Client: A loop aspartate, hydrogen-bonded by the antibody's heavy chain, stands out in this site on Caenorhabditis elegans thymidylate kinase (dtmk-1).

The target is: MATDQKRGLLIVFEGLDRSGKSTQAKRLVESINKKSTESGDASSSPSAVLQAFPDRSSSIGKLIDQYLRKEIDMDEHALHLLFSADRFSKNQMIRDNIAKGIDVICDRYCYSGVAYSLAKGLPEQWVRSSDVGLPKPDAVLFFDVSPEVAAQRGGFGEERLETATIQQKVAAVMPTLRDDAYWKTVNADGDLDSVEKNVFRIYENLDREKPFESLEKI

The starting antibody Fv is: VH: QITLKESGPTLVKPTQTLTLTCTVSGFSLSNYGVHWIRQPPGKALEWLGVIYSGGSTDYNAAFMSRLTITKDNSKNQVVLTMNNMDPVDTATYYCARKGYYGWGSYFDYWGQGTLVTVSS VL: DIQMTQSPSSLSASVGDRVTITCKASQDIYDYVAWYQQKPGKAPKLLIYDASNLETGVPDRFSGSGYGTDFTFTISSLQPEDIATYFCQQYDNYPLTFGQGTKLEIK

The two are predicted to dock like this:
Amino acid sequence: MATDQKRGLLIVFEGLDRSGKSTQAKRLVESINKKSTESGDASSSPSAVLQAFPDRSSSIGKLIDQYLRKEIDMDEHALHLLFSADRFSKNQMIRDNIAKGIDVICDRYCYSGVAYSLAKGLPEQWVRSSDVGLPKPDAVLFFDVSPEVAAQRGGFGEERLETATIQQKVAAVMPTLRDDAYWKTVNADGDLDSVEKNVFRIYENLDREKPFESLEKI
Amino acid sequence: QITLKESGPTLVKPTQTLTLTCTVSGFSLSNYGVHWIRQPPGKALEWLGVIYSGGSTDYNAAFMSRLTITKDNSKNQVVLTMNNMDPVDTATYYCARKGYYGWGSYFDYWGQGTLVTVSS
Amino acid sequence: DIQMTQSPSSLSASVGDRVTITCKASQDIYDYVAWYQQKPGKAPKLLIYDASNLETGVPDRFSGSGYGTDFTFTISSLQPEDIATYFCQQYDNYPLTFGQGTKLEIK
């Protein structure tokens, strides 16, 4: 039984602010759990869970939240390490869910951390090293949105990292992190329902014949 | 400006190993995977495999026992090695780059192709 | 493996004609279809991806449509330079598979 049981998948959503990725992450988790209920799996456990980074409800995440809301300042190296520490604080929870066959959908991951710190001019090798040892995603869905569509979406610019200048620099860096073996580019210009269908299609095509021992590390 | 070019032998004897090199220009192998596809004379294209930008590979199960794809990012080269060639492997061999937009592996740039004939 | 079946295998038409080629997938592949043009002795050239998206630099007389299993490629007004073989490709699942091609000739 245990040797033949499929593990859950680690699926990461990345993209610029205003890309719609957070909405799509929520919709994907809902779709997976709805499908599980319809198939008659009346388990007390969900089939998928959502994990946002930073986790603003955790102790580390609350400190990051204060920085993002402009309530405190901190050194950029210290900030980078706090974002990485926030991800590692969820490492065991992610691995436990995957071992139970539960998919984990992450709204941002280490690729955001790397992209923002590189955009600030921090040294590349140092920036990439702090997340070594995190679980490697089975897929990264990168939400590519045109500047025209992104500009029409409101509600950004109030937090420290939401300025046009930072977002432009991140937009230049993020594609350089891609590995098309497990990164899938999502055209995020479409309406929410069409993007949702495409996201679910990518999810359905992911290889699920994976024992727990096949979960790799970054 | 973006180019891919296949090079290697045009005649191979049965049982021999084929080695083809795809040399790319105008884009980085650290950002784009490269696929190998072949076309037997008068027949449909057959996908052989891919080496991704991060260096991992996937192969068509029909060929995987005798197929290896490697690369050297600094030389802009992707290398196909195919063991135990047979006359049915006679085909034009292409390398191609995956398109940036969209959801999957369609190919926006192709090499010119090289015809490989397998005969005694 | 997903089989892609093209119709017709060959086609003869006059300049200015509307030309239609179809592909049928052996299973639902959503819109994960590309269309290519291949001239004799040359590499394939991408025309359309995701069933209906025109690749940059491709004339707008080329179009595609379809979803699920049935896909259509259209040339709205055939030009002399459109003499080629056209084929579809699915990329819903590995192995990637191609239609057998449609040879297009000018009358």
């Amino acid at each position: 039984m245990a040797t033949d049981q499929k593990r859950g998948l680690l699926i990461v959503f990345e993209g610029l602010d205003r890309s719609g990725k957070s909405t799509q992450a929520k919709r994907l988790v809902e779709s997976i759990n709805k499908k599980s209920t319809e198939s008659g799996d009346a388990s007390s456990s969900p089939s998928a869970v959502l994990q946002a980074f930073p986790d603003r409800s955790s102790s580390i995440g609350k400190l990051i939240d204060q920085y993002l809301r402009k309530e405190i300042d901190m050194d950029e190296h210290a900030l980078h390490l706090l974002f990485s520490a926030d991800r590692f604080s969820k490492n065991q929870m992610i691995r436990d869910n995957i071992a139970k066959g539960i998919d984990v959908i992450c709204d941002r991951y280490c690729y955001s951390g790397v992209a923002y710190s590189l955009a600030k001019g921090l040294p590349e090798q140092w920036v990439r090293s702090s997340d070594v040892g995190l679980p490697k995603p089975d897929a990264v869905l990168f939400f590519d949105v045109s500047p025209e569509v992104a500009a029409q979406r409101g509600g950004f610019g109030e937090e420290r990292l939401e300025t046009a200048t930072i977002q432009q620099k991140v937009a230049a860096v993020m594609p350089t992190l891609r590995d098309d073996a497990y990164w899938k580019t999502v055209n995020a210009d479409g309406d929410l329902d069409s993007v949702e269908k495409n996201v679910f299609r990518i999810y359905e095509n992911l290889d699920r014949e994976k024992p727990f021992e096949s979960l790799e590390k970054i | 400006q973006i180019t891919l070019k296949e090079s290697g032998p045009t005649l191979v004897k049965p049982t021999q190993t084929l080695t083809l090199t795809c040399t790319v220009s105008g884009f980085s192998l650290s950002n784009y995977g490269v696929h190998w596809i072949r076309q037997p004379p008068g027949k449909a294209l057959e996908w052989l495999g891919v080496i991704y930008s991060g260096g991992s590979t996937d192969y068509n199960a029909a060929f995987m026992s005798r197929l290896t794809i490697t690369k050297d990012n600094s030389k802009n080269q992707v290398v196909l090695t195919m063991n135990n060639m047979d006359p049915v492997d006679t085909a034009t061999y292409y390398c191609a780059r995956k398109g940036y937009y969209g959801w999957g592996s369609y190919f926006d740039y192709w090499g010119q192709g090289t015809l490989v004939t397998v005969s005694s | 493996d997903i089989q892609m079946t093209q119709s017709p295998s060959s086609l003869s038409a006059s300049v200015g004609d509307r030309v239609t080629i179809t592909c049928k997938a052996s299973q639902d592949i959503y819109d994960y279809v590309a269309w290519y043009q291949q001239k004799p002795g040359k590499a394939p050239k991408l025309l359309i991806y995701d069933a209906s998206n025109l690749e940059t630099g491709v004339p707008d007389r080329f179009s595609g449509s379809g979803y699920g299993t049935d896909f259509t490629f259209t040339i709205s007004s055939l030009q002399p330079e459109d003499i080629a073989t056209y084929f579809c490709q699915q990329y819903d699942n590995y192995p990637l598979t191609f239609g057998q091609g449609t040879k297009l000739e000018i009358k």

What holds them together?

Consultant: All structures and binding effects here are predictions from computer-built interfaces, not measurements. Numbering runs sequentially along each chain, with HC and LC marking the antibody's heavy and light chains. Your aspartate, target Asp180, hydrogen-bonds with HC Gly33 and Ser53 and lies against HC Tyr52. HC Trp103 meets target Ile202, while LC Tyr30 and Tyr32 rest on target Arg201.

Client: What happens with serine in place of HC Asn31 and proline in place of HC Tyr106?

Consultant: HC Asn31, in CDR-H1, hydrogen-bonds through its backbone to target Arg178; HC Tyr106, in CDR-H3, has no lasting contact. This variant is predicted to bind far worse, so the start remains the parent. No reliable binding arrangement emerges. Proline may distort CDR-H3, though the substitutions are not separated.

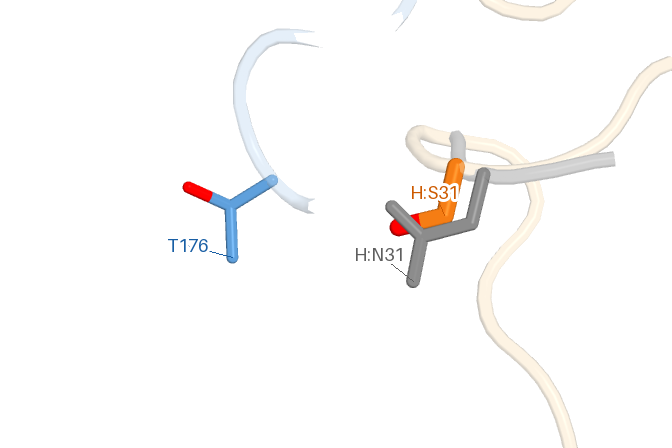
Serine in place of HC Asn31 near target Thr176, with the old side chain gray, the new one orange and the target blue. Here and below, any dashes link polar atoms that lie close in one sampled model; the text goes by what most predictions agree on, which may be fewer bonds.

Client: And threonine in place of HC Asn31, the residue bonded to target Arg178?

Consultant: That is predicted to bind better and becomes the parent. Threonine makes the same backbone bond, so the contacts leave the gain unexplained.

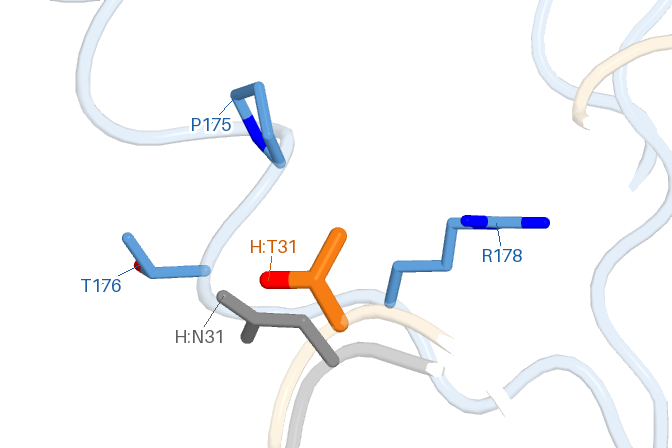
Threonine in place of HC Asn31, with target Pro175, Thr176 and Arg178.

Client: What about serine in place of HC Thr31, with asparagine in place of HC Ser105?

Consultant: The threonine carries that backbone bond, while HC Ser105, in CDR-H3, has no regular partner. The pair is predicted to bind better, and both carry forward. HC Ser31 only grazes target Arg178 and Asp180, and HC Asn105 stays unengaged. However, HC Tyr100 gains a hydrogen bond to target Asp144, and framework LC Tyr67 settles against target Arg201, suggesting an indirect benefit. Serine's acceptability here also points toward proline as the earlier problem.

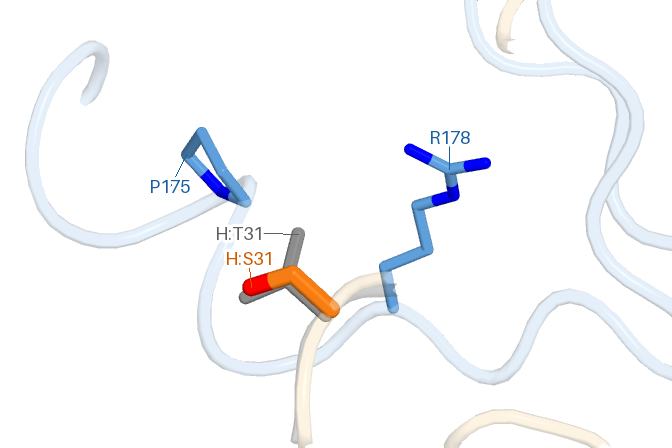
Serine in place of HC Thr31, with target Pro175 and Arg178.

Client: How about leucine in place of HC Gly102 and serine in place of HC Asn105?

Consultant: The glycine, in CDR-H3, bonds backbone to backbone with Thr185 on a target strand; the asparagine has no stable contact. Predicted binding is far worse, and the parent stays. No dependable complex forms in the model. Earlier parents had that serine, so leucine is the likelier cause: its bulk may prevent the close approach glycine allows.

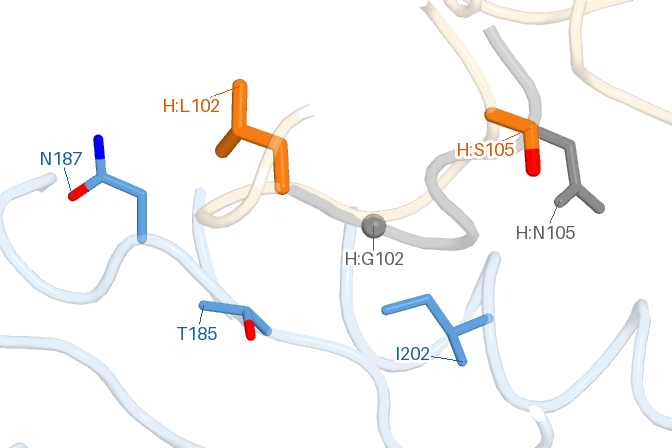
Leucine in place of HC Gly102 and serine in place of HC Asn105, with target Thr185, Asn187 and Ile202.

Client: Suppose we take aspartate in place of HC Asn105, arginine in place of LC Asn53 and histidine in place of LC Tyr91?

Consultant: None of the old residues, in CDR-H3, CDR-L2 and CDR-L3 respectively, consistently touches the target. The variant is predicted to bind better and takes over as parent. Only the arginine reaches across, hydrogen-bonding to target Asn198. HC Tyr101 now rests on target Val186, while HC Tyr100 loses its bond to target Asp144. Either new contact could help, but no single substitution can be credited.

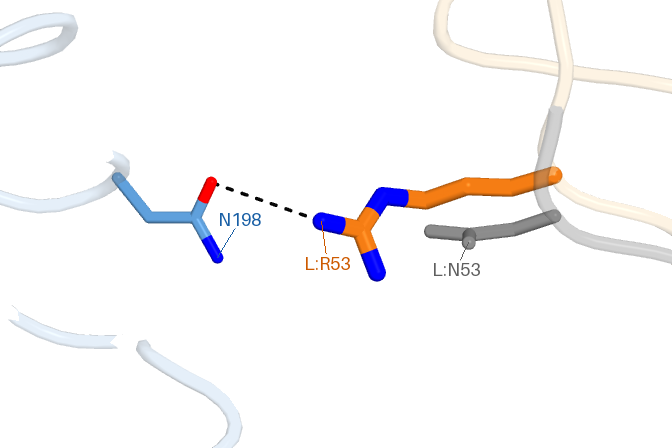
Arginine in place of LC Asn53, with target Asn198.

Client: What of asparagine in place of HC His35, glutamate in place of LC Asp50 and asparagine in place of LC Arg53?

Consultant: HC His35 in CDR-H1 and LC Asp50 in CDR-L2 lack steady contacts; the arginine has its bond to target Asn198. Better binding is predicted, and all three enter the parent. The arginine's bond disappears, so it seems dispensable. LC Glu50 brushes target Arg201, and HC Tyr101 gains packing against target Asp144, which may reflect a better-seated CDR-H3.

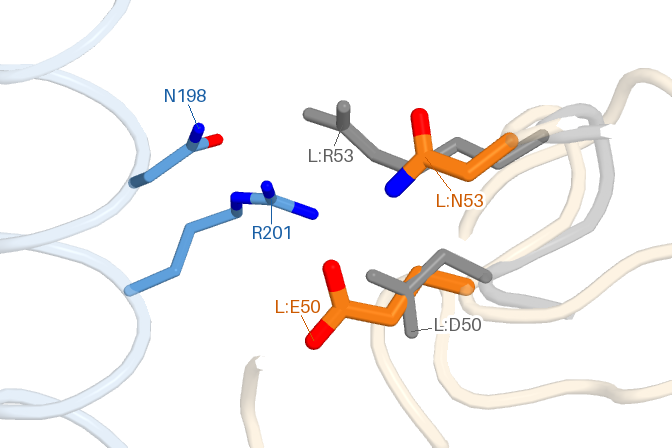
Asparagine in place of LC Arg53 and glutamate in place of LC Asp50, with target Asn198 and Arg201.

Client: Consider isoleucine in place of HC Tyr52, tyrosine in place of HC Gly54, asparagine in place of HC Trp103, isoleucine in place of LC Tyr32 and lysine in place of LC Asn93.

Consultant: In CDR-H2, HC Tyr52 lies against target Asp180 and Ala181, and the HC Gly54 backbone bonds to target Asp179. HC Trp103 nestles among target Lys184, Ile202, Asn205 and Leu206. LC Tyr32, in CDR-L1, leans on target Asn205; LC Asn93, in CDR-L3, is unengaged. This combination is predicted to bind far worse and is dropped. It yields no trustworthy pose. Losing several aromatic surfaces plausibly removes important packing, although the glycine substitution could also matter.

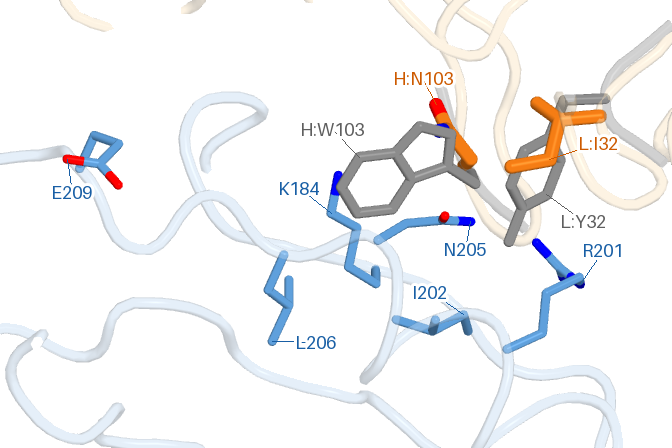
Asparagine in place of HC Trp103 and isoleucine in place of LC Tyr32, with target Lys184, Arg201, Ile202, Asn205 and Leu206.

Client: And tryptophan in place of HC Tyr52, glutamine in place of HC Tyr101 and methionine in place of LC Tyr32?

Consultant: HC Tyr101 hydrogen-bonds to target Asp144 and lies across it and target Thr185, Val186 and Asn187; the other tyrosines sit as just described. The parent stays, because this variant is predicted to bind far worse. The tryptophan keeps its predecessor's contacts, but glutamine merely skims target Asn187 and methionine hardly reaches target Arg201. HC Ser31 and Lys98 lose bonds to the backbones of target Pro175 and Asp180, respectively. HC Tyr100 picks up a bond to target Asp144, apparently too little compensation. Losing the broad ring over the strand is a plausible cause, though not isolated.

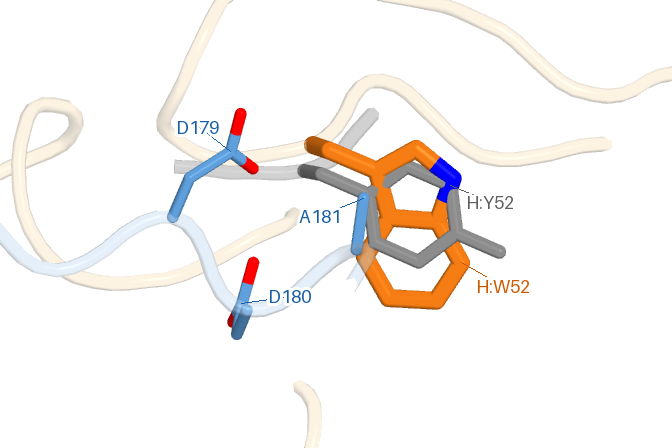
Tryptophan in place of HC Tyr52, with target Asp179, Asp180 and Ala181.

Client: What comes of lysine in place of HC Asp58, aspartate in place of LC Glu50, asparagine in place of LC Asp92, serine in place of LC Asn93 and tryptophan in place of LC Leu96?

Consultant: LC Asp92, in CDR-L3, hydrogen-bonds to target Asn205, and LC Glu50 brushes target Arg201; the others have no persistent contact. The set is predicted to bind slightly better and becomes the parent. LC Asn92 keeps the bond, suggesting it needs no charge, while the other new residues stay unengaged. HC Lys98 moves away from the like-charged target Lys184, perhaps easing repulsion, although the bonds to the target backbone at Pro175 and Asp180 from HC Ser31 and Lys98 are lost here too.

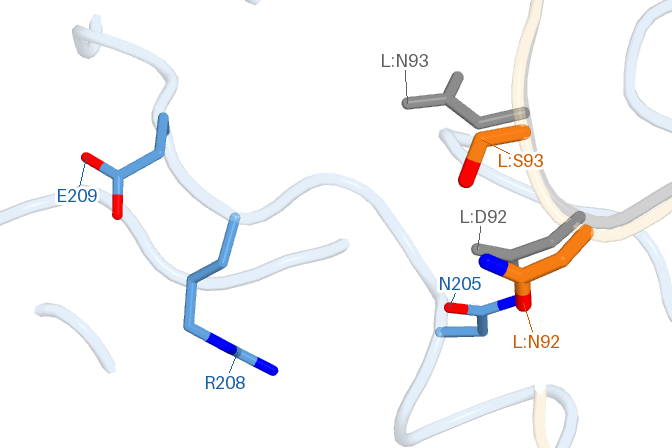
Asparagine in place of LC Asp92 and serine in place of LC Asn93, with target Asn205, Arg208 and Glu209.

Client: What does glutamate in place of HC Trp103 do alone?

Consultant: The tryptophan still spans target Lys184, Ile202, Asn205 and Leu206. With glutamate, the antibody is predicted to bind slightly worse, so tryptophan stays. Glutamate retains only target Lys184, adding a salt bridge there. That bridge, with new hydrogen bonds from HC Tyr100 to target Asp144 and LC Tyr32 to target Arg201, may offset much of the lost hydrophobic packing.

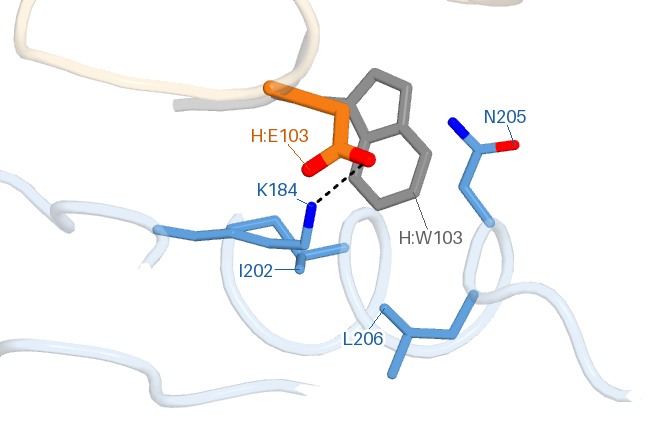
Glutamate in place of HC Trp103, with target Lys184, Ile202, Asn205 and Leu206.

Client: How about arginine in place of HC Lys58, lysine in place of LC Ser93 and phenylalanine in place of LC Tyr94?

Consultant: These CDR-H2 and CDR-L3 residues have no firm contact with the target. Predicted binding is about the same, and the parent is kept. The replacements are equally unengaged. Shifts elsewhere, including a backbone bond from HC Gly54 to target Lys217, bring no evident net benefit.

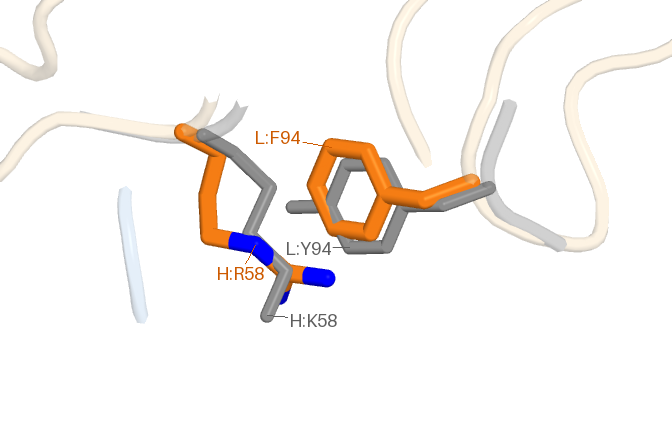
Arginine in place of HC Lys58 and phenylalanine in place of LC Tyr94, with no target residue near enough to draw.

Client: And arginine in place of HC Lys58 with aspartate in place of LC Ser93?

Consultant: Again, neither old residue holds the target. The variant is predicted to bind about as well as the parent, which stays. Neither replacement finds a partner, though HC Ser31 regains its bond to target Pro175. Charge at LC position 93 seems to matter little.

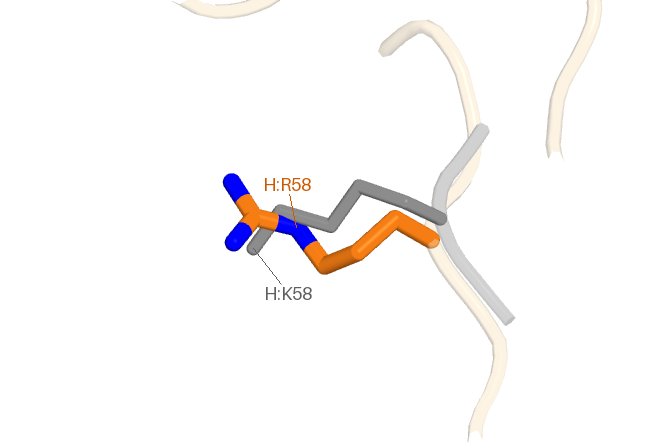
Arginine in place of HC Lys58, with no target residue close enough to show.

Client: What about glutamate in place of HC Tyr32 and arginine in place of HC Lys98?

Consultant: The CDR-H1 tyrosine lightly touches target Arg178 and Asp180, and the CDR-H3 lysine rests on that aspartate. The prediction is essentially unchanged binding, so neither is adopted. Glutamate forms a salt bridge with target Arg178 but sits near target Asp180; arginine bridges to target Asp180 but approaches target Arg178 and Lys184. On this mixed-charge patch, attraction and repulsion probably cancel. The salt bridge from LC Asp31 to target Arg201 also goes.

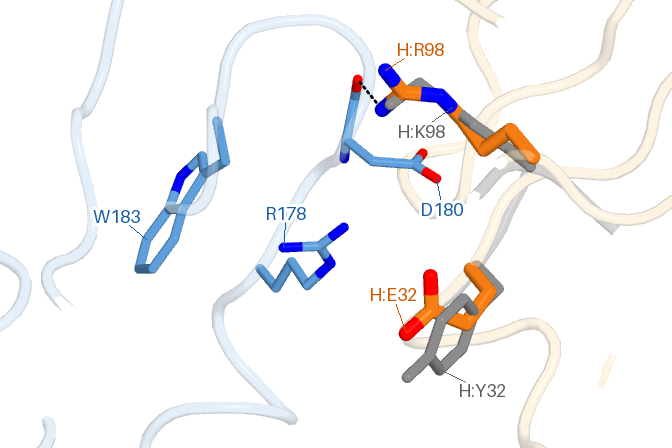
Arginine in place of HC Lys98 and glutamate in place of HC Tyr32, with target Arg178, Asp180 and Trp183.

Client: And arginine in place of HC Lys58 with lysine in place of LC Ser93?

Consultant: Both positions start without stable contacts. This variant is predicted to bind much like the parent and is set aside. Neither new side chain engages the target, which probably explains the indifference, despite LC Tyr32 gaining contact with target Arg201.

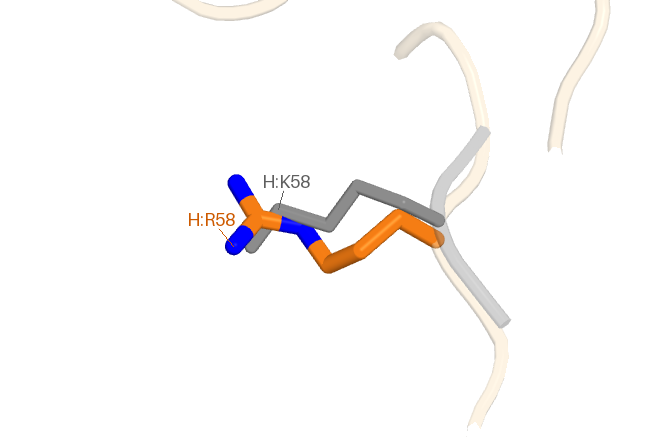
Arginine in place of HC Lys58, without any target residue in drawing range.

Client: Which design is best overall?

Consultant: The parent that introduced LC Asn92, which is predicted to bind far better than the start, with a confidently modelled interface. It carries HC Ser31, Asn35, Lys58 and Asp105, plus LC His91, Asn92, Ser93 and Trp96.

Its sequence is: VH: QITLKESGPTLVKPTQTLTLTCTVSGFSLSSYGVNWIRQPPGKALEWLGVIYSGGSTKYNAAFMSRLTITKDNSKNQVVLTMNNMDPVDTATYYCARKGYYGWGDYFDYWGQGTLVTVSS VL: DIQMTQSPSSLSASVGDRVTITCKASQDIYDYVAWYQQKPGKAPKLLIYDASNLETGVPDRFSGSGYGTDFTFTISSLQPEDIATYFCQQHNSYPWTFGQGTKLEIK

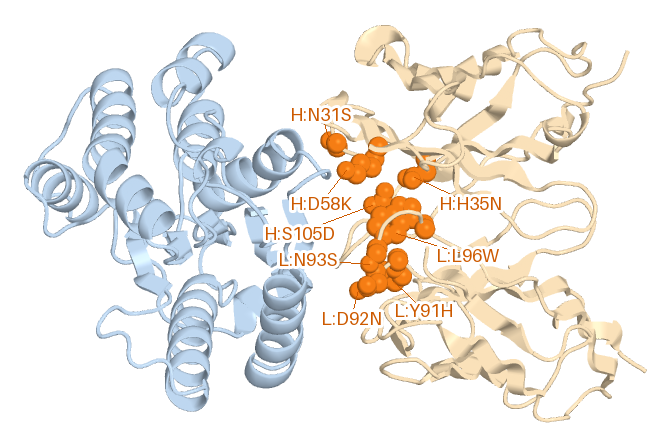
The whole final complex, with the target pale blue, the binder pale orange and side chains that differ from the start as orange spheres.

Client: So what does this target want from a binder?

Consultant: The predictions favor a CDR-H3 lying close along the target strand around Thr185: tyrosines at HC 100 and 101, glycine at HC 102 for backbone pairing and, more mildly, tryptophan at HC 103 reaching target Ile202 and Leu206. The target loop from Arg178 to Ala181 suits small hydrogen-bonding residues, HC Ser31, Gly33, Ser53 and Gly54, beside an aromatic ring at HC 52. On the helix, target Arg201 takes acidic LC Asp31 and aromatic LC Tyr67, while target Asn205 takes LC Tyr30 and polar LC Asn92.

Predicted gains come from substitutions around this core, often without new direct contacts. The predictions disfavor bulk at HC 102, proline at HC 106 and replacing several interface aromatics at once, though each warning rests on combined substitutions. They offer little for extra charges beside target Arg178 and Asp180, or for further changes at HC 58 and LC 93.